User: The target is a DUF7660 domain-containing protein from Pseudomonadota.

Target sequence: MSFERVRDIQTKEDLADFVGEFREGLVLNPNDWENPDLERFLAAMEAWIRSIDMYAKNSGDNEVISPSWSTFAKILCASKVYE

Starting antibody Fv: VH: EVQLQQSGPELVQPGASVKISCKTSGYTGKYYVVHWVKQSHGKSLEWIGGIFTGDGKTSYKQSFKDKATLTVDKSSSTAYMELNSLTSEDSAVYYCATRFMAYWGQGTLVTVSA VL: DILLTQSPAILSVSPGERVSFSCRASQSSSLALHWFQQRINGSPRLLIEYRMILASGIPSRFSGSGSGTDFTLTINSVESEDIADYYCQQTYRGTYTFGSGTKLEIK

In silico complex, binder last:
Amino acid sequence: MSFERVRDIQTKEDLADFVGEFREGLVLNPNDWENPDLERFLAAMEAWIRSIDMYAKNSGDNEVISPSWSTFAKILCASKVYE
Amino acid sequence: EVQLQQSGPELVQPGASVKISCKTSGYTGKYYVVHWVKQSHGKSLEWIGGIFTGDGKTSYKQSFKDKATLTVDKSSSTAYMELNSLTSEDSAVYYCATRFMAYWGQGTLVTVSA
Amino acid sequence: DILLTQSPAILSVSPGERVSFSCRASQSSSLALHWFQQRINGSPRLLIEYRMILASGIPSRFSGSGSGTDFTLTINSVESEDIADYYCQQTYRGTYTFGSGTKLEIK
């Protein structure tokens, strides 16, 4: 999975705009989502967060270990598709 | 705040194409959907499709898939809709809208002359 | 496809009266039903989100309600600036659908 779309999110305003676009994606393109309902989405979010150290090690993206608006956006993107 | 400015009215011949622009200002980021909506004279509003500025992905109403093409130029924050093979049925006002249609452009009148 | 039927097509009321606009969906699908105002020669303007949430800058005389297939927009005391067409809108199965519209006239 790629986080290039969200790596430049630096403010809560940028995050809010991203979440708006992300939400319209569920409405308009639901078939792109592996986890389109709330329970599945939250389960994927939990699982990805618990394995985030392994993701950082394997990908070289060590920014995800630190709290940031960009990290939160990455968690949202992962929750959409992570199985 | 968020503002959408559309290109001016178009008078075109049947069979031609037209390209309408919609410039967005007031956003701080690159994450929004630009929707396009048709309104024929005296008729209701009809959604055409939307384009995601974050990744360029498009979604179209089925009846417009062969009529409309949506693009975006991220560097100028301008979305475009091209309508092809114009007929009198395409004469309408066309709007762009964003943020779940909370913000609307002023409309672009397209008249297809007989 | 979902069909949004608005009735009546025209409402004619006196200033200060309470008026209600009806929107009926052909299927019970979601609570993502929104209301728009369009004054003559103007662009659509968002009034109500998610059946009942007033959009930013909209006067409190506007309210919305409903669920299932039946939704209502209400103006509790009509003003002359409210002369407009009113549309409901719902997202359904990857598309946005607008209602047929109701024209508000002031006597």

Reply: All structures and binding effects here are predicted from modelled interfaces, not measured.

User: With each chain numbered sequentially, H: and L: marking the heavy and light chains and target residues unprefixed, would H:G54→S hurt the binder's grip?

Reply: No, it improves predicted binding, and this candidate becomes the incumbent. Glycine in CDR-H2 hydrogen-bonds to E21 through its backbone. Serine keeps that bond and adds side-chain bonds to R5 and E21, which probably explains the gain.

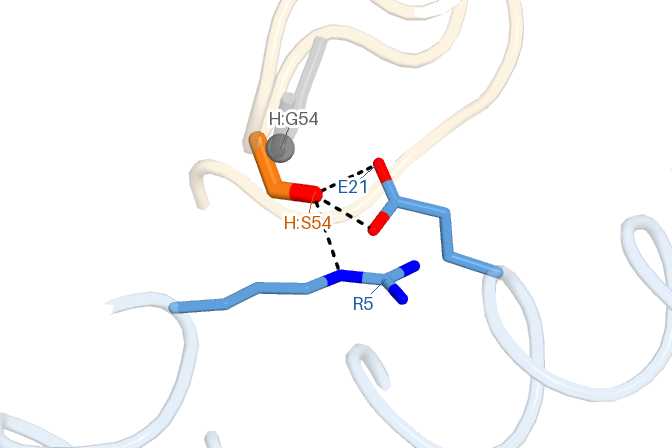
H:G54→S beside target R5 and E21, with the old side chain gray, the new one orange and target residues blue. Only one of the repeated predictions is pictured each time, with dashes for its possible hydrogen bonds; the text counts only contacts that most of the models share.

User: Would H:G29→L, H:T53→A and H:R99→L strengthen the grip?

Reply: No, the predicted grip is far weaker. In the incumbent, H:G29 grazes D17, the H:T53 backbone bonds to E21, and H:R99 lies near D17 and E24. Removing a positive charge beside these acids may hurt, but the candidate cannot be placed reliably, so the cause is unclear.

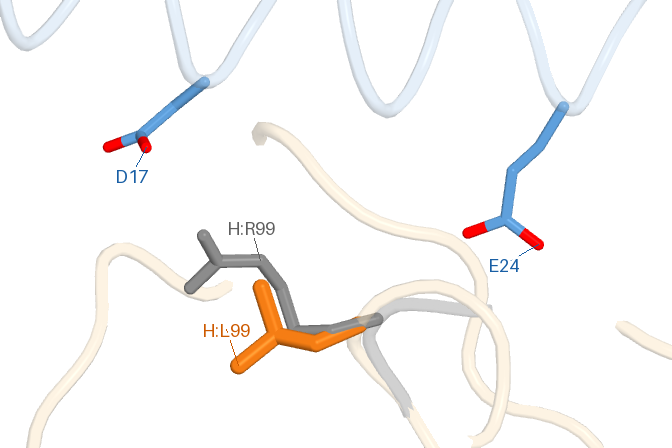
H:R99→L laid onto the earlier pose, with target D17 and E24.

User: Is the L:Y92→S candidate worse at binding than the incumbent?

Reply: No, it is predicted to be equivalent, so the incumbent stays. This CDR-L3 tyrosine has no consistent target contact to lose, and serine only brushes V27.

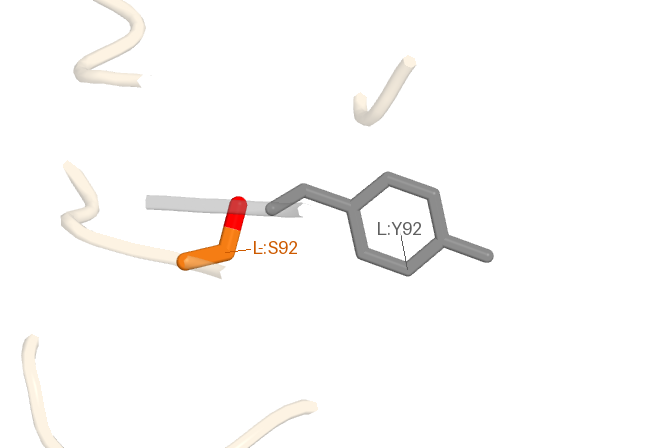
L:Y92→S, with no target residue close enough to draw.

User: Would a candidate with H:D55→S, H:F100→Y and L:Y96→N bind better or worse?

Reply: Worse, by prediction. L:Y96 bonds to E24 and rests against V27 and L28, whereas asparagine hardly reaches L28. Tyrosine at H:100 in CDR-H3 gains a hydrogen bond to R23 but loses the backbone bond to E24, and H:55 stays marginal to R5. The lost light-chain packing is a plausible cause, though not isolated.

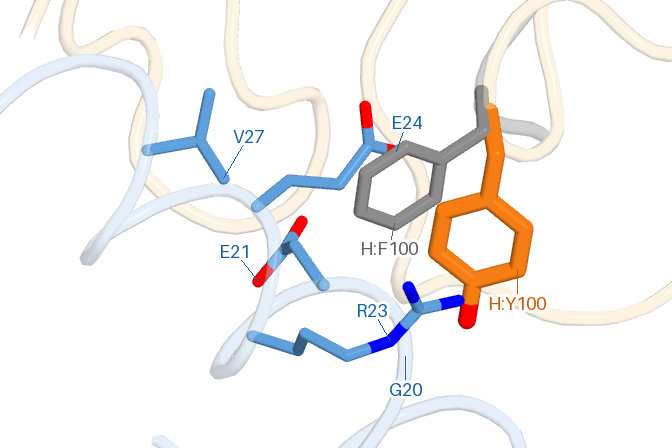
H:F100→Y with target G20, E21, R23, E24 and V27.

User: Is binding worse or better with H:T53→V?

Reply: Neither, predicted binding is unchanged. The backbone bond from H:53 to E21 goes, as does the H:S59 bond to L28, while H:D55 gains a salt bridge to R5 that may compensate.

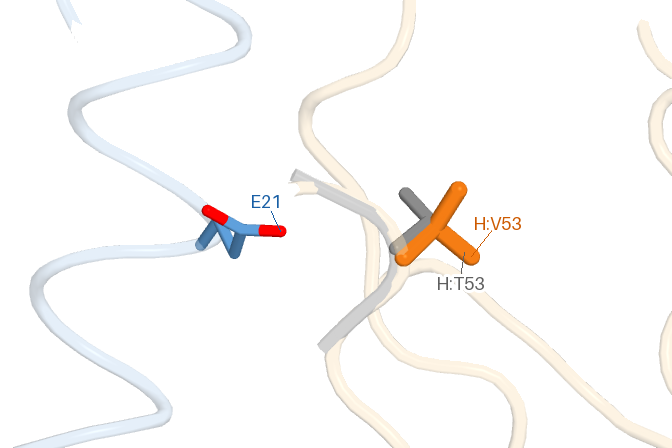
H:T53→V beside target E21.

User: Would ordering L:T91→S give me a better binder?

Reply: No, expect an equivalent one. Without threonine's methyl group, packing against V27 fades, and H:Y27 also loses its hold on D17. Neither contact seems decisive here.

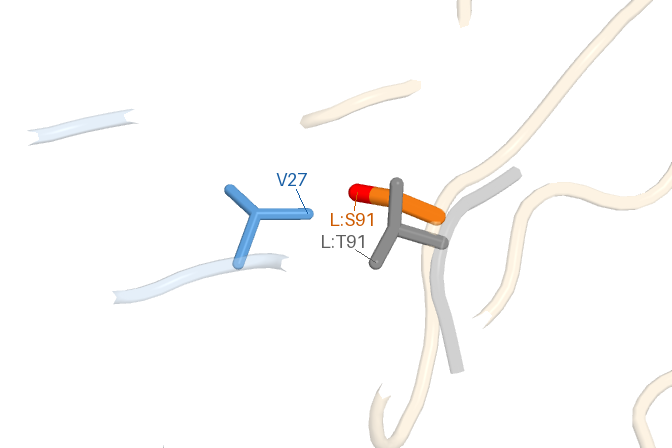
L:T91→S beside target V27.

User: Would H:K30→D, H:R99→K and H:F100→N hurt the grip?

Reply: Yes, predicted binding falls sharply, and no dependable complex emerges. In the incumbent, H:K30 pairs with D8 and H:F100 lies against R23 and E24. Aspartate could repel D8 and asparagine lacks the ring's packing surface, while H:99 keeps its charge. Their shares of the loss cannot be separated.

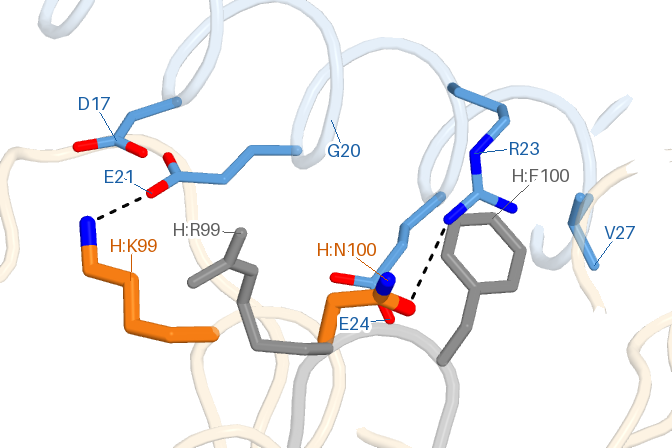
H:F100→N and H:R99→K with target D17, G20, E21, R23, E24 and V27.

User: Would H:S54→E strengthen binding?

Reply: No, it weakens the modelled grip. Glutamate forms a salt bridge with R5 but gives up both bonds to E21, and H:Y32 loses its backbone bond there too. A longer, negative side chain probably sits poorly beside this acid, where serine can serve both partners.

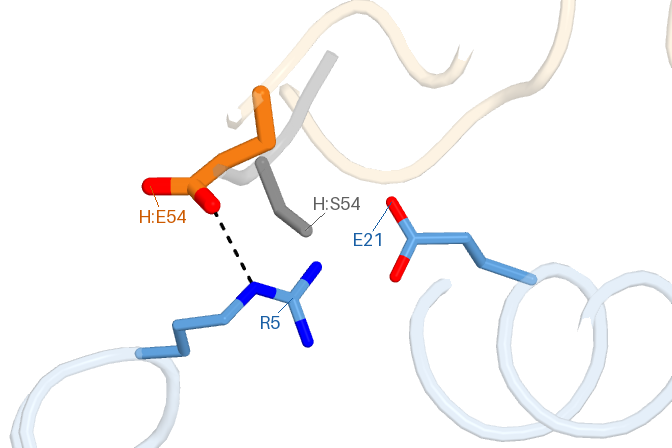
H:S54→E with target R5 and E21.

User: Is the L:T91→G candidate worse than the incumbent?

Reply: No, its computed binding is equivalent. Like serine, glycine keeps only a glancing contact with V27, again suggesting that threonine's packing adds little.

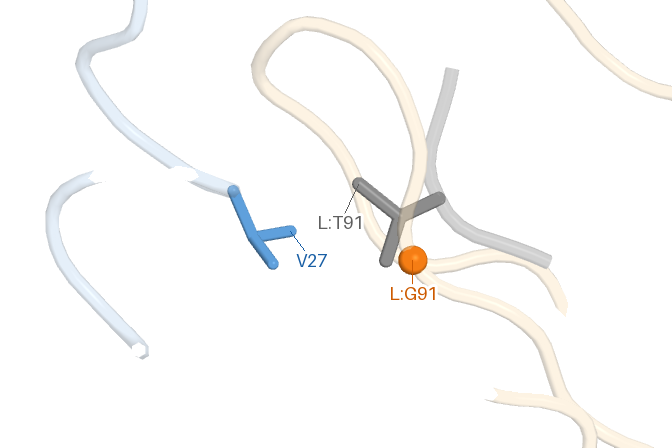
L:T91→G beside target V27.

User: Would H:D55→N, H:K57→D and L:G94→V together bind better or worse?

Reply: Neither, the prediction is about the same. At H:57, a salt bridge to D32 becomes a meeting of like charges. Valine at L:94 gains packing against P30 and a backbone bond to V27, possibly offsetting that. H:55 still only skims R5.

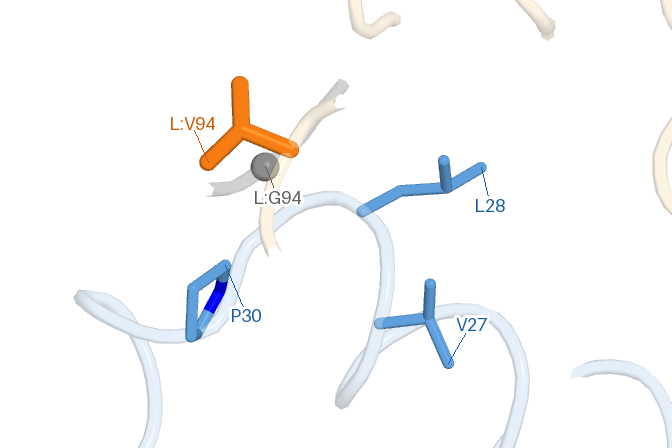
L:G94→V with target V27, L28 and P30.

User: Is binding worse or better with H:F52→P?

Reply: Neither, it holds level in the prediction. Phenylalanine covers E21, E24, G25 and L28, while proline reaches only E21 and L28, and L:Y96 loses its bond to E24. New polar links from CDR-H2 to E21, R5 and N29 may make up the difference.

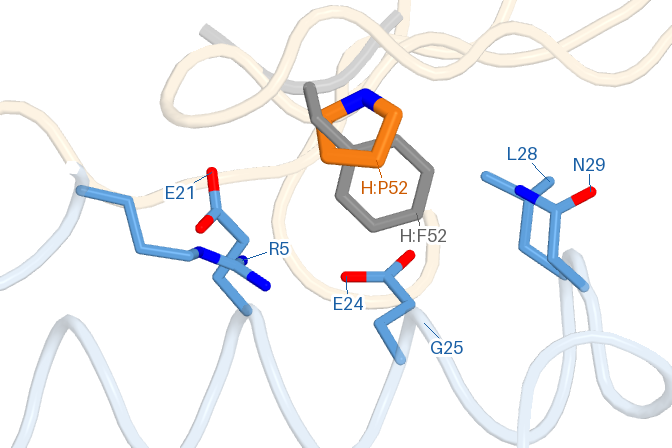
H:F52→P with target R5, E21, E24, G25, L28 and N29.

User: Would ordering L:T91→S, L:Y92→S and L:T95→P give me a better binder?

Reply: Yes, a better one is predicted, and all three edits join H:G54→S in the incumbent. The serines only brush V27, and L:95 makes no stable contact before or after. Elsewhere, H:D55 gains a salt bridge to R5 while H:F100 loses its backbone bond to E24. Each serine is neutral alone, so proline or the combination may reshape CDR-L3, but the contacts do not settle it.

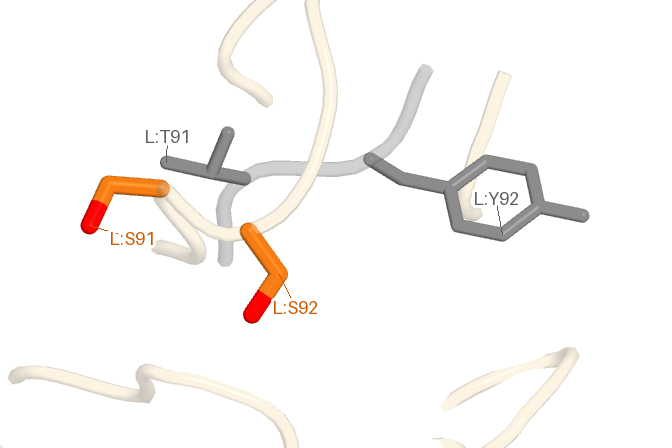
L:T91→S and L:Y92→S, with the old binder laid onto the new pose and no target residue near enough to draw.

User: Would H:F52→W, H:F100→I and L:S91→R hurt the grip?

Reply: No, binding is expected to hold steady. Tryptophan covers the same patch as phenylalanine and bonds to the E21 backbone, perhaps balancing backbone bonds lost at H:T53 and H:S54. Isoleucine keeps E24 but leaves G20 and R23, and L:91 remains peripheral.

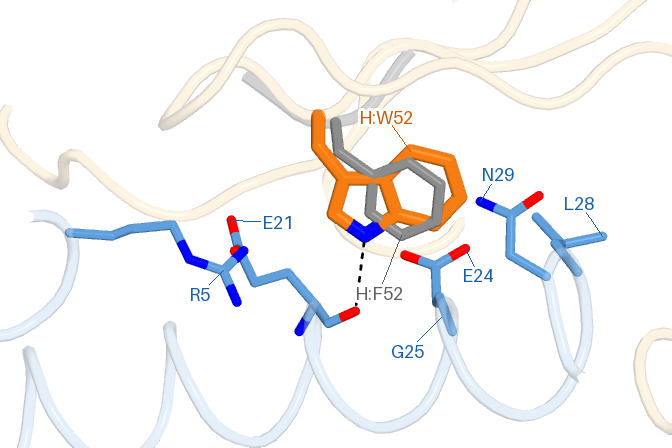
H:F52→W with target R5, E21, E24, G25, L28 and N29.

User: Would H:Y27→W, H:K57→I and H:S59→F strengthen binding?

Reply: No, predicted binding is much weaker. Each edit removes a polar link: the H:Y27 hydrogen bond to D17, the H:K57 salt bridge to D32 and the H:S59 bond to the L28 backbone. Both new rings still touch the target, but packing apparently cannot replace those links together.

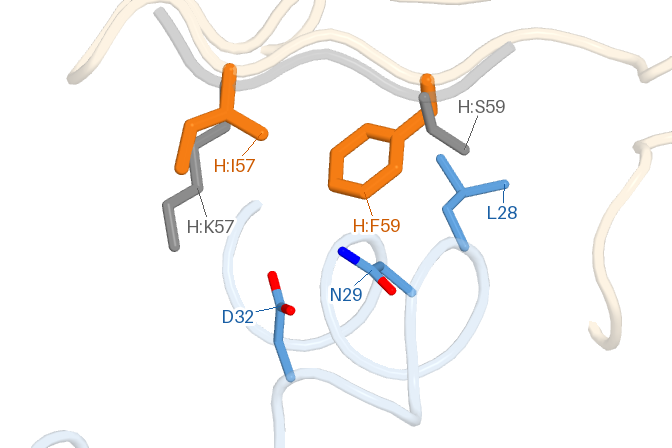
H:S59→F and H:K57→I with target L28, N29 and D32.

User: Is a candidate with H:Y31→I, H:F100→Y and L:S92→A worse than the incumbent?

Reply: Yes, it is predicted to be worse. H:Y31 in CDR-H1 nestles among R5, I9, D17, F18 and E21 and bonds to the R5 backbone, while isoleucine scarcely reaches R5. The H:K30 bridge to D8 also goes. Tyrosine at H:100 trades R23 packing for a bond to the E21 backbone, and L:92 stays marginal. Losing H:Y31 is the likeliest cause, though it is not tested alone.

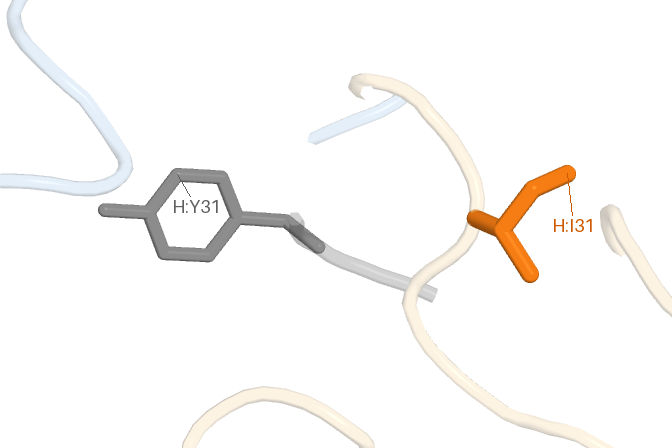
H:Y31→I, with the old binder laid onto the new pose and no target residue near enough to draw.

User: Would H:K30→H, L:Y50→L and L:Y96→H together bind better or worse?

Reply: Worse, in the model. H:30 loses its salt bridge to D8, and L:50 its hydrogen bond to R23. Histidine at L:96 keeps L28 but loses E24 and V27. Any of these losses could contribute.

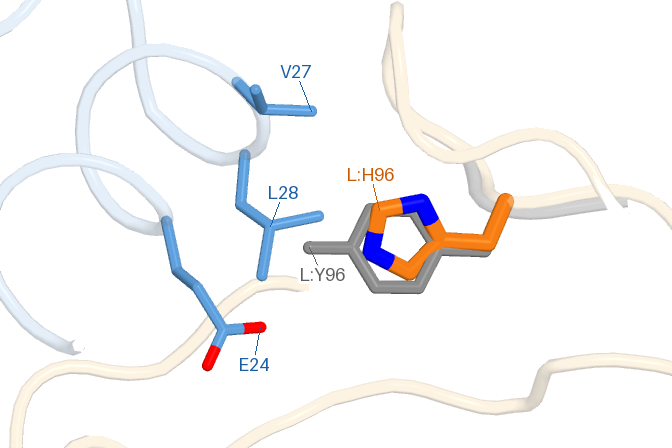
L:Y96→H with target E24, V27 and L28.

User: Is binding worse or better with L:Y50→Q?

Reply: Neither, computed binding is about the same. This CDR-L2 tyrosine's bond to R23 dwindles to a faint contact, so it looks dispensable. That points toward H:30 or L:96 in the previous candidate, although leucine may behave differently from glutamine.

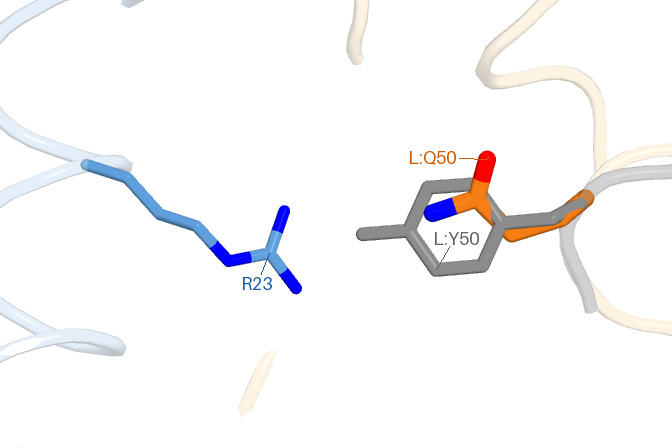
L:Y50→Q beside target R23.

User: Which design is best overall?

Reply: The incumbent carrying H:G54→S, L:T91→S, L:Y92→S and L:T95→P. It is predicted to bind far better than the start, with a confidently modelled interface.

Its sequence: VH: EVQLQQSGPELVQPGASVKISCKTSGYTGKYYVVHWVKQSHGKSLEWIGGIFTSDGKTSYKQSFKDKATLTVDKSSSTAYMELNSLTSEDSAVYYCATRFMAYWGQGTLVTVSA VL: DILLTQSPAILSVSPGERVSFSCRASQSSSLALHWFQQRINGSPRLLIEYRMILASGIPSRFSGSGSGTDFTLTINSVESEDIADYYCQQSSRGPYTFGSGTKLEIK

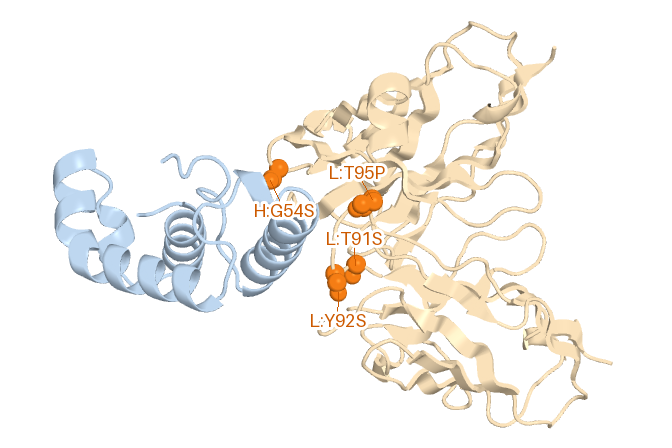
The final complex, with the target pale blue, the binder pale orange and side chains that differ from the start as orange spheres.

User: What does this target want from a binder?

Reply: The predictions favor aromatic packing along the helical face from D17 to L28, surrounded by polar links. H:Y31 and L:Y96 look worth keeping as tyrosines, though that evidence comes from combined edits. H:F52 and H:F100 also cover this face, but H:52 tolerates proline, and tryptophan there is tolerated in a candidate with isoleucine at H:100.

The clearest preference is a small hydrogen-bonding serine at H:54, between R5 and E21. The favored design also sets H:K30, H:R99 and H:K57 against D8, D17 and D32, keeps hydroxyls at H:Y27 and H:S59, and combines L:S91 and L:S92 with L:P95. L:50 and L:91 appear permissive.

The predictions argue against glutamate at H:54, shrinking the two well-packed tyrosines, and trading several polar contacts for hydrophobic bulk at once.